Designing an antibody Fv against a phage gp6-like head-tail connector protein

The surface covered by the binder ran along a helix of the phage gp6-like head-tail connector protein and into the following loop, mixing hydrophobic patches with charged side chains. All structures and binding effects described here were computed, and none was measured.

Target sequence: MTDADILVILKVDLQLSTTALDDYLSALIASAKEYIATEGIVLSTSTGDAMLVEMYAAYLYRQRREKVVAMPRMLRWALNNRLFEQKVGD

Starting Fv: VH: EVQLVESGGGLVKPGGSLRLSCAASGFKVGYYQMNWVRQAPGKGLEWVGRIGPEFLIGPTDYAAPVKGRFTISRDDSKNTLYLQMNSLKSEDTAVYYCTTRLWPSDGTELKDYWGQGTLVTVSS VL: QSVLTQPPSVSGAPGQRVTISCTGSSSNIGGGKLVYWYQQLPGTAPKLIIYGNSKRPSGVPDRFSASKSGPSASLAITGLQAEDEADYYCQSYDSSLGYAMVFGTGTKVTVL

HC and LC mark the binder's heavy and light chains, each numbered sequentially rather than by an antibody scheme; residues without either label belong to the target. Initially, HC loops lay against Tyr24, Ala27, Leu28, Lys33 and Tyr35, while LC loops reached Glu34 and the stretch from Ala37 to Leu43. Each round was built on, and compared with, the best design so far.

Round 1. HC Phe55→Glu/LC Gly32→Leu replaced a ring resting on target Tyr24 and Leu28 and a glycine grazing Glu39 and Gly40. With these mutations, the binder's predicted hold loosened, and they were dropped. No reliable binding arrangement emerged. A carboxylate plausibly suited the hydrophobic patch poorly, though the leucine could also have been responsible.

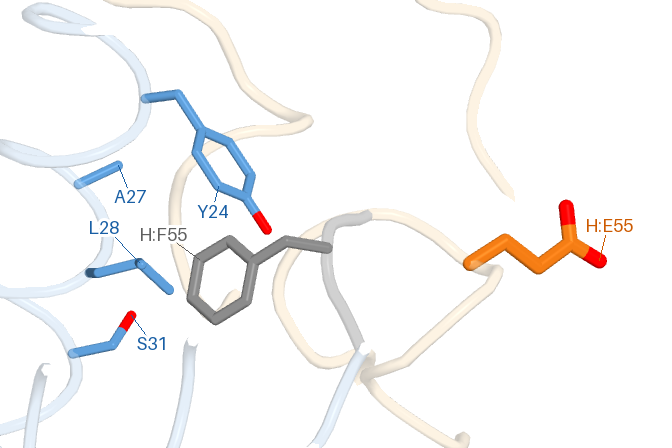
HC Phe55→Glu, overlaid on the earlier pose near Tyr24, Ala27, Leu28 and Ser31, with the old side chain gray, the new one orange and target residues blue. Throughout, dashed lines are the polar contacts of just the one model drawn; the text follows the consensus of the predictions, so the two can differ.

Round 2. HC Pro104→Tyr/HC Ser105→Asn changed two CDR-H3 residues that brushed target Asp3, the proline also reaching Lys33. The target was predicted to find this variant a looser partner, so it was set aside. Its placement was uncertain, leaving only the guess that larger side chains disturbed the loop.

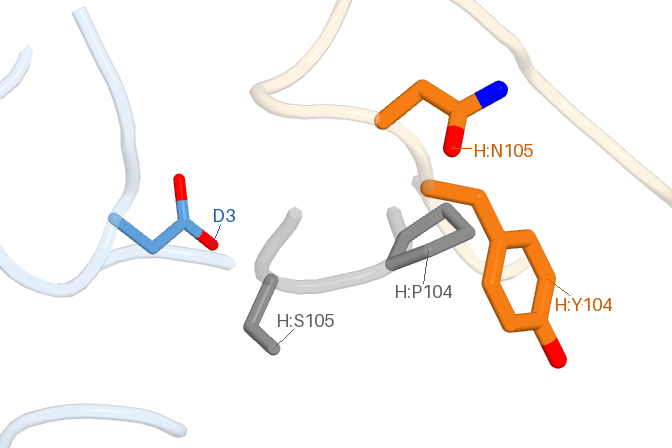
HC Pro104→Tyr/HC Ser105→Asn, overlaid on the earlier pose near Asp3.

Round 3. HC Leu56→Ile rearranged a CDR-H2 side chain lying against target Tyr35. After this mutation, the modelled binder held on more tightly, and it became the best design so far. Isoleucine met the same tyrosine, so the contacts did not explain the gain; branching nearer the backbone may have steadied the loop.

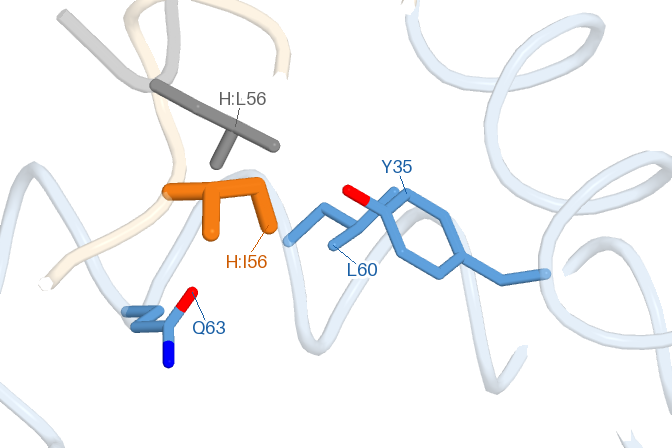
HC Leu56→Ile with Tyr35, Leu60 and Gln63.

Round 4. HC Tyr31→Trp/LC Tyr99→Arg exchanged two tyrosines. The first covered target Tyr24 and Ala27, its backbone hydrogen-bonded to Ser31; the second only skimmed Thr38 in this model. Introducing the pair raised predicted binding, and both were kept. Tryptophan preserved the old contacts and added Asp23, while arginine lay against Tyr35. The broader ring probably covered more helix, but this round could not divide the credit.

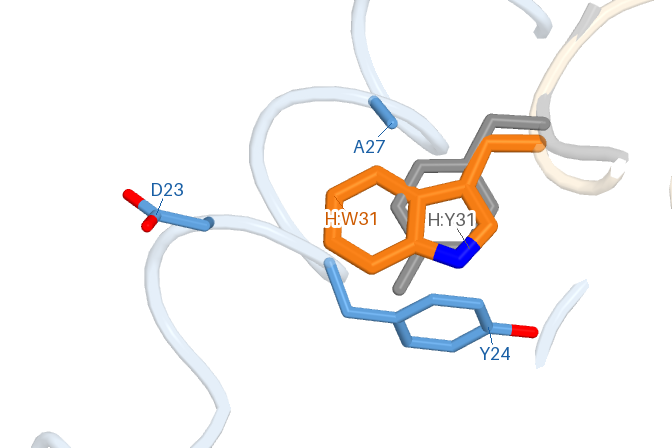
HC Tyr31→Trp with Asp23, Tyr24 and Ala27.

Round 5. HC Gly52→Asn/HC Thr108→Val altered residues in slight contact with target Tyr35 and Thr45, respectively. For this binder, the pair helped computed binding and was carried forward. Asparagine remained marginal, whereas valine settled against Leu43, Ser44 and Thr45. Trading a hydroxyl for a methyl may have suited the neighborhood of Leu43, although neither mutation was tested alone.

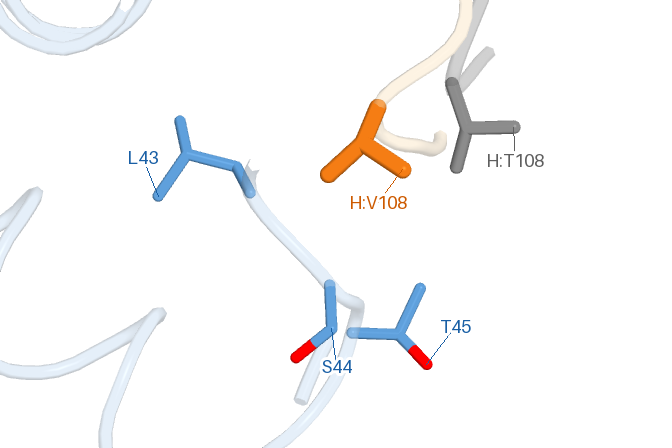
HC Thr108→Val with Leu43, Ser44 and Thr45.

Round 6. HC Arg101→Ala/LC Gly52→Ile replaced an arginine lying against target Glu34 and a glycine just reaching Val42. In this variant, predicted recognition was much poorer, and it was discarded. The complex could not be modelled convincingly. Removing a positive charge beside Glu34 was a likely cost, and isoleucine may have added crowding.

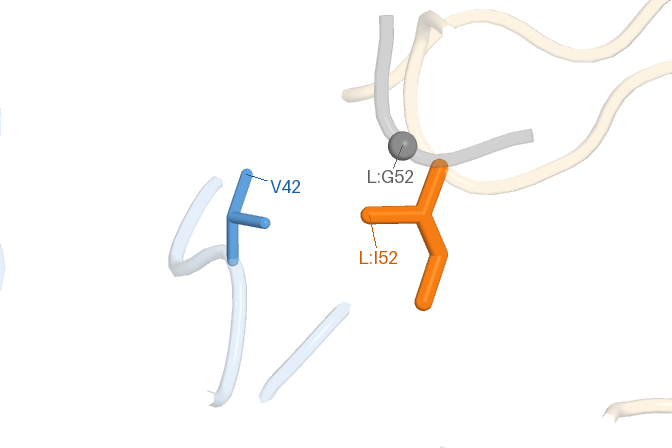
LC Gly52→Ile with Val42.

Round 7. HC Ile57→Gln/LC Gly52→Tyr changed a residue resting on target Gln63 and, again, the glycine near Val42. With these mutations, the modelled hold weakened, and neither was kept. Tyrosine hydrogen-bonded to Glu34 and met Ala37 and Val42, but glutamine only brushed Gln63 and Val69. Despite gains in CDR-H2, CDR-H3 lost contacts with Asp3, Lys33 and Leu43, suggesting that the new interactions displaced useful ones.

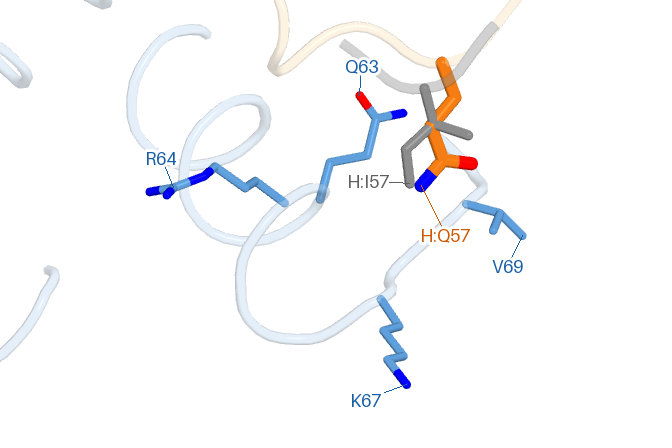
HC Ile57→Gln with Gln63, Arg64, Lys67 and Val69.

Round 8. LC Tyr93→Gln/LC Arg99→Leu replaced two residues lying against target Thr38, the tyrosine also hydrogen-bonded to Glu34. The target was expected to find this an essentially unchanged partner, and the round 5 design remained the best so far. Leucine kept the Thr38 contact, while glutamine hardly reached it and lost the hydrogen bond. Either that bond mattered little, or the leucine and small HC adjustments compensated.

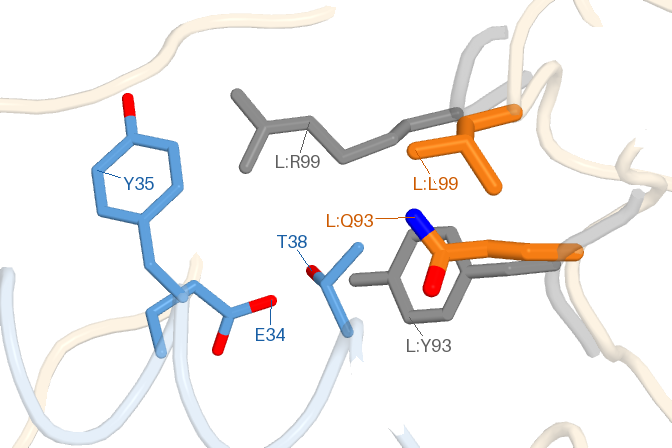
LC Tyr93→Gln/LC Arg99→Leu with Glu34, Tyr35 and Thr38.

Round 9. HC Pro53→Leu/HC Ser105→Thr changed a proline skimming target Ser31 and Tyr35 and a serine touching Asp3 with a hydrogen bond between their backbones. After these mutations, the binder was predicted to hold on more tightly, and both were adopted. Leucine sat firmly against Ser31 and Tyr35. Threonine drew back from Asp3, which hydrogen-bonded to the HC Asp106 backbone instead. HC Phe55 shifted from Leu28 and Ser31 to Arg64, and HC Ile56 left Tyr35. Better filling beside Tyr35 was a plausible, unisolated cause.

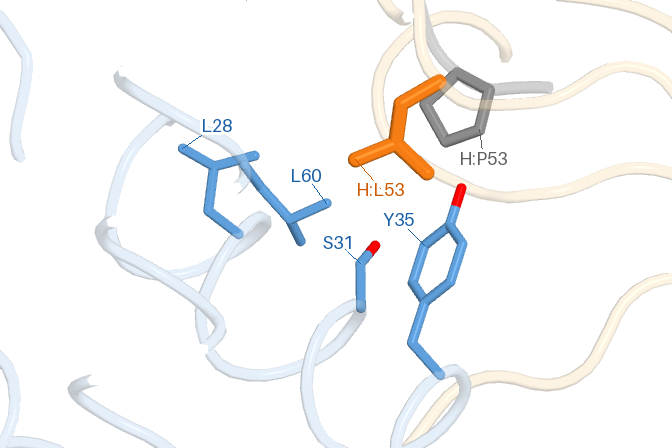
HC Pro53→Leu with Leu28, Ser31, Tyr35 and Leu60.

Round 10. HC Trp31→Tyr restored the starting residue where tryptophan covered target Asp23, Tyr24 and Ala27 and hydrogen-bonded through its backbone to Ser31. Introducing it lowered predicted binding sharply, so tryptophan stayed. Tyrosine lost Asp23 but kept the rest. HC Tyr32 slid from Ala27 to Ala30, HC Trp103 left Ala30, and the HC Asp106 backbone released Asp3. This single mutation showed that the larger ring mattered, perhaps by positioning neighboring loops as well as covering surface.

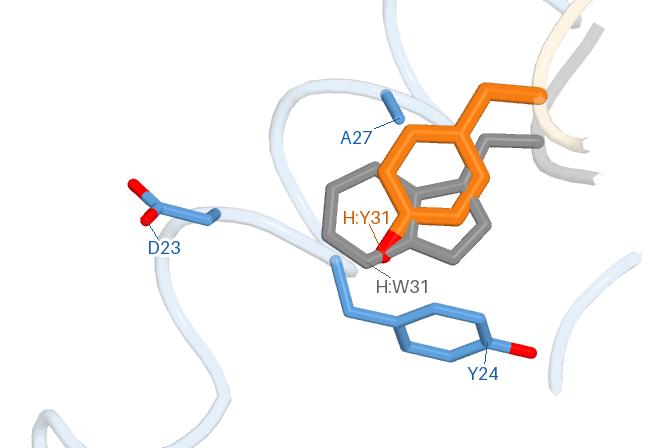
HC Trp31→Tyr with Asp23, Tyr24 and Ala27.

Round 11. HC Trp103→Asp/HC Asp106→Asn replaced a ring spanning target Ala30, Lys33 and Glu34, with a hydrogen bond to the last, and an aspartate hydrogen-bonded to Asp3 despite their like charges. For this binder, the pair severely hindered predicted binding and was rejected. No trustworthy pose was found. Losing the ring and placing an acid near Glu34 probably outweighed any relief of repulsion at Asp3.

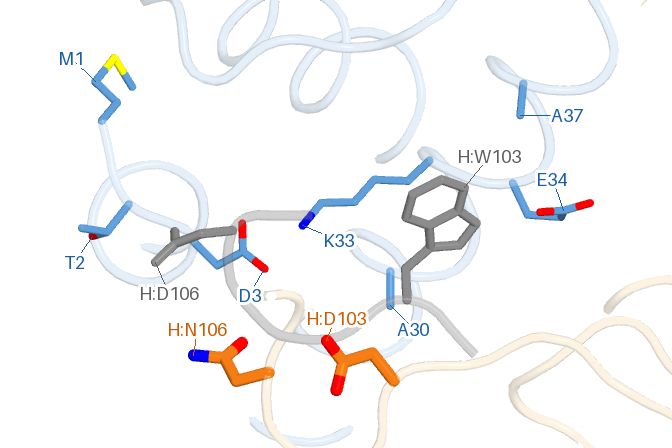
HC Trp103→Asp/HC Asp106→Asn, overlaid on the earlier pose near Asp3, Ala30, Lys33 and Glu34.

Round 12. HC Leu53→Tyr/HC Ile56→Val enlarged the residue against target Ser31 and Tyr35 and shortened one grazing Leu60 and Gln63. In this variant, computed recognition was poorer, and it went no further. Tyrosine reached Leu28, Tyr35 and Leu60 but left Ser31, valine brushed Gln63 and Lys67, and the HC Asp106 backbone bond to Asp3 disappeared. The ring may have been too bulky, or the valine too short.

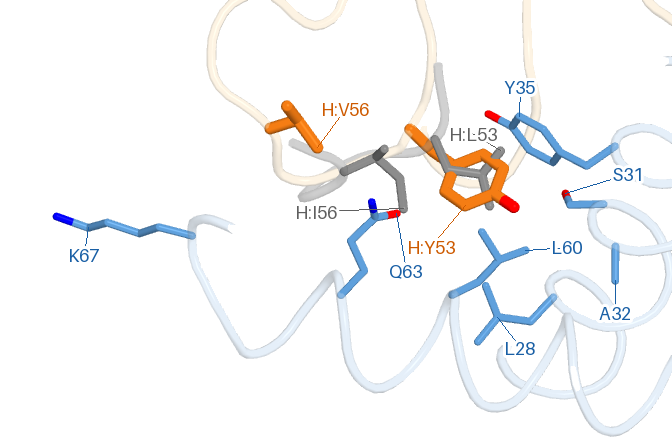
HC Leu53→Tyr/HC Ile56→Val with Leu28, Ser31, Tyr35, Leu60, Gln63 and Lys67.

Round 13. HC Tyr32→Val/HC Leu110→Val shrank a residue resting on target Ala27 and another at the fringe of Glu34. With both valines, the predicted hold slackened, and they were not retained. HC Val32 merely grazed Ser31 and HC Val110 stayed peripheral, although HC Trp103 gained Ala37. Lost aromatic cover at Ala27 seemed the likelier cost.

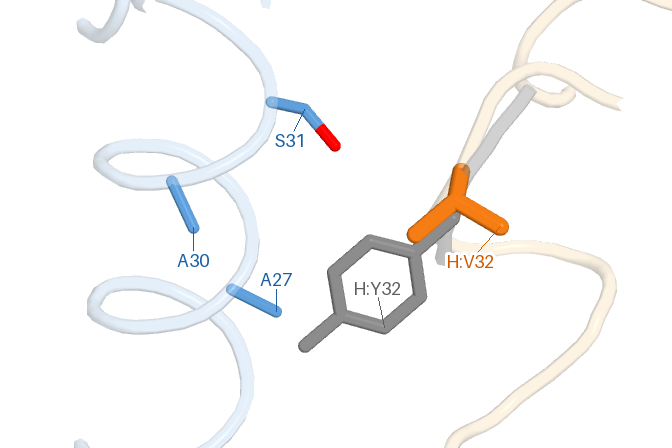
HC Tyr32→Val with Ala27, Ala30 and Ser31.

Round 14. HC Gly107→Trp put a large ring where CDR-H3 lightly touched target Lys33. The target was predicted to find this a far looser partner, so glycine stayed. Yet tryptophan contacted Ile6, Lys33, Leu43, Thr45, Ala50 and Val53 and hydrogen-bonded to the Met1 backbone. These contacts did not account for the loss. The loop may have needed glycine's backbone freedom, or accommodating the ring may have strained the target.

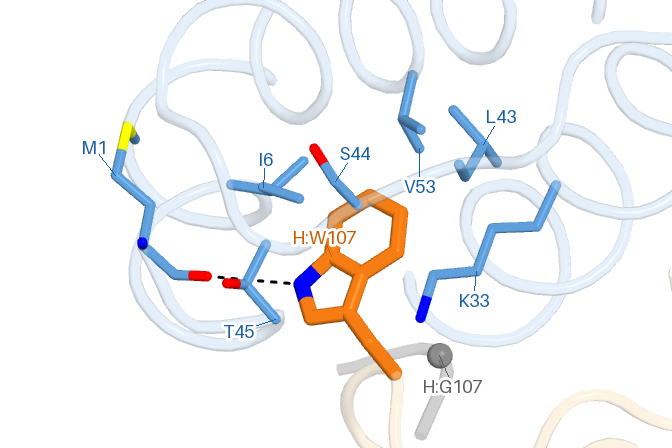
HC Gly107→Trp with Met1, Ile6, Lys33, Leu43, Thr45 and Val53.

Round 15. HC Ile56→Leu/LC Tyr93→Gln changed the isoleucine near target Leu60 and Gln63 and the tyrosine touching Thr38 and hydrogen-bonded to Glu34. After these mutations, the modelled binder held on more loosely, and both were dropped. Leucine had no lasting contact, and glutamine kept only Thr38, while HC Leu53 gained Leu60. Rounds 3 and 8 together made the leucine the stronger suspect, without clearing the glutamine.

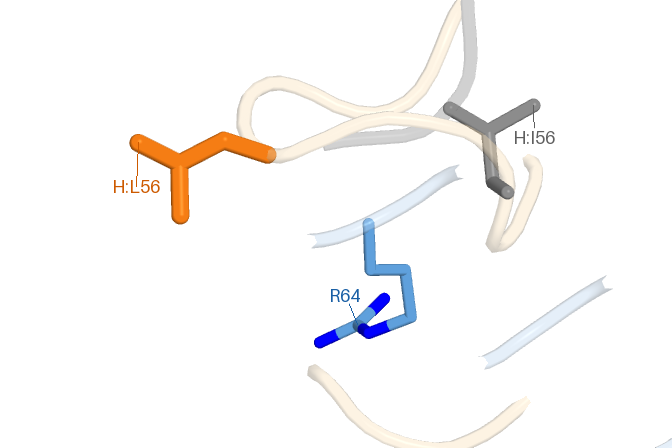
HC Ile56→Leu near Arg64, with the earlier binder overlaid on the new pose.

Round 16. HC Gly107→Pro/LC Leu34→Phe altered the glycine beside target Lys33 and a leucine nestled against Ala37, Gly40 and Val42. Introducing them greatly lowered expected binding, and they were discarded. The binder's position could not be established. Proline's rigidity fitted the idea that this loop needed glycine, but phenylalanine could also have crowded the target.

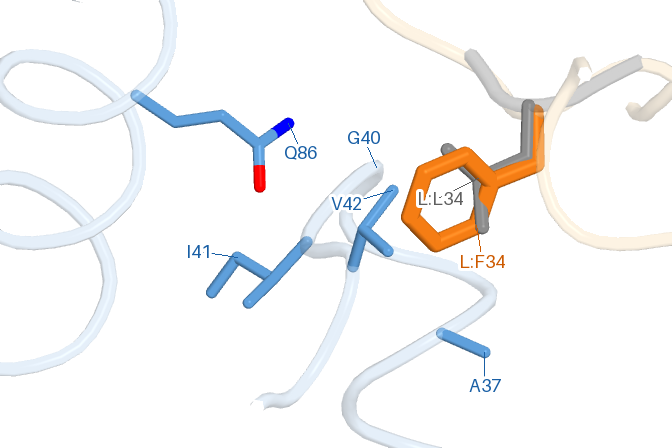
LC Leu34→Phe, overlaid on the earlier pose near Ala37, Gly40, Ile41 and Val42.

Round 17. HC Trp103→Ala/LC Lys33→Leu removed the ring over target Ala30, Lys33 and Glu34 and changed a lysine skirting Thr38, Glu39 and Gly40. For this binder, the pair strongly hindered computed binding and was abandoned. Alanine still met Ala30 and Lys33 but lost Glu34, hydrogen bond included, while leucine stayed as peripheral as lysine. Alongside round 11, this pointed to the tryptophan as a likely anchor.

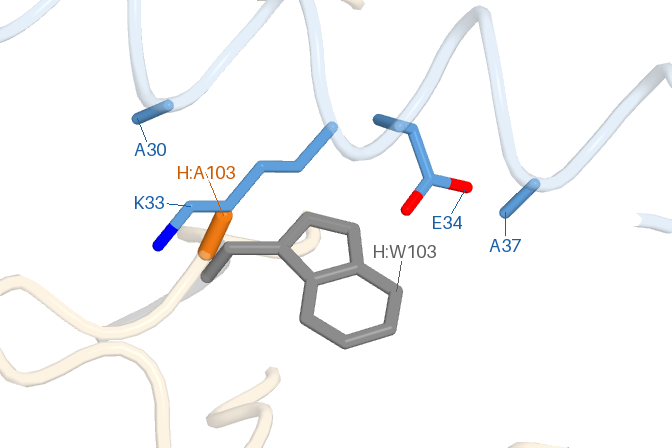
HC Trp103→Ala with Ala30, Lys33, Glu34 and Ala37.

Round 18. HC Gly58→Leu/HC Pro104→Ser replaced a glycine without consistent target contact and a proline brushing Asp3 and Lys33. In this variant, predicted recognition was better, and both were kept. Leucine lightly touched Tyr35 and Gln63, and the serine backbone hydrogen-bonded to Lys33. HC Ile56 settled on Leu60, the HC Ile57 backbone bonded to Gln63, and HC Trp103 reached Ala37, though the HC Asp106 backbone released Asp3. Both loops apparently seated better, with neither mutation separately creditable.

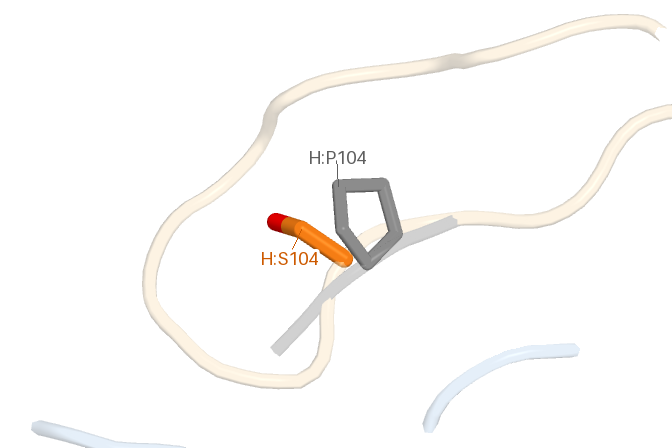
HC Pro104→Ser, with no target residue near enough to be drawn.

The round 18 design was the best overall, with a confidently modelled interface and far better predicted binding than the start. It carried HC Trp31, Asn52, Leu53, Ile56, Leu58, Ser104, Thr105 and Val108, plus LC Arg99.

Final Fv: VH: EVQLVESGGGLVKPGGSLRLSCAASGFKVGWYQMNWVRQAPGKGLEWVGRINLEFIILPTDYAAPVKGRFTISRDDSKNTLYLQMNSLKSEDTAVYYCTTRLWSTDGVELKDYWGQGTLVTVSS VL: QSVLTQPPSVSGAPGQRVTISCTGSSSNIGGGKLVYWYQQLPGTAPKLIIYGNSKRPSGVPDRFSASKSGPSASLAITGLQAEDEADYYCQSYDSSLGRAMVFGTGTKVTVL

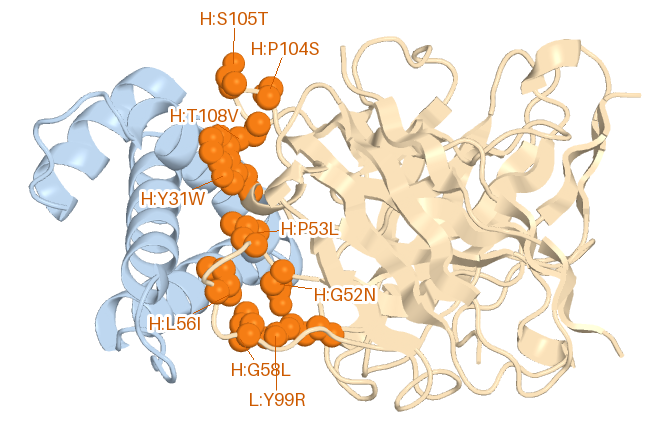
The final complex, with the target pale blue, the binder pale orange and side chains that differ from the start as orange spheres.

For this target, the predictions favored broad aromatic cover along the helix: HC Trp31 over Asp23, Tyr24 and Ala27, HC Tyr32 at Ala27, and HC Trp103 from Ala30 to Ala37. They also favored complementary partners for Glu34, which formed a salt bridge with HC Arg101 and accepted hydrogen bonds from HC Trp103 and the possibly dispensable LC Tyr93.

Medium-sized hydrophobic side chains suited the flanks: HC Leu53 at Ser31 and Tyr35, HC Ile56 at Leu60 and Gln63, HC Ile57 along Lys67 to Val69, HC Val108 at Leu43, and LC Leu34 around Ala37 and Gly40. HC Phe55 rested on Arg64. Hydrogen bonds joined HC Asn52 to Tyr35, LC Lys55 to the Leu43 backbone, and the backbones of HC Ser104 and HC Gly107 to Lys33.

Single mutations supported tryptophan at HC 31, isoleucine at HC 56 and glycine at HC 107 most directly. With less certainty, since the evidence came from pairs, the predictions argued against shrinking HC Tyr32, HC Arg101 or HC Trp103, placing acids at HC 55 or HC 103, and adding bulk at LC 34 or LC 52. Extra contacts alone did not guarantee better predicted binding.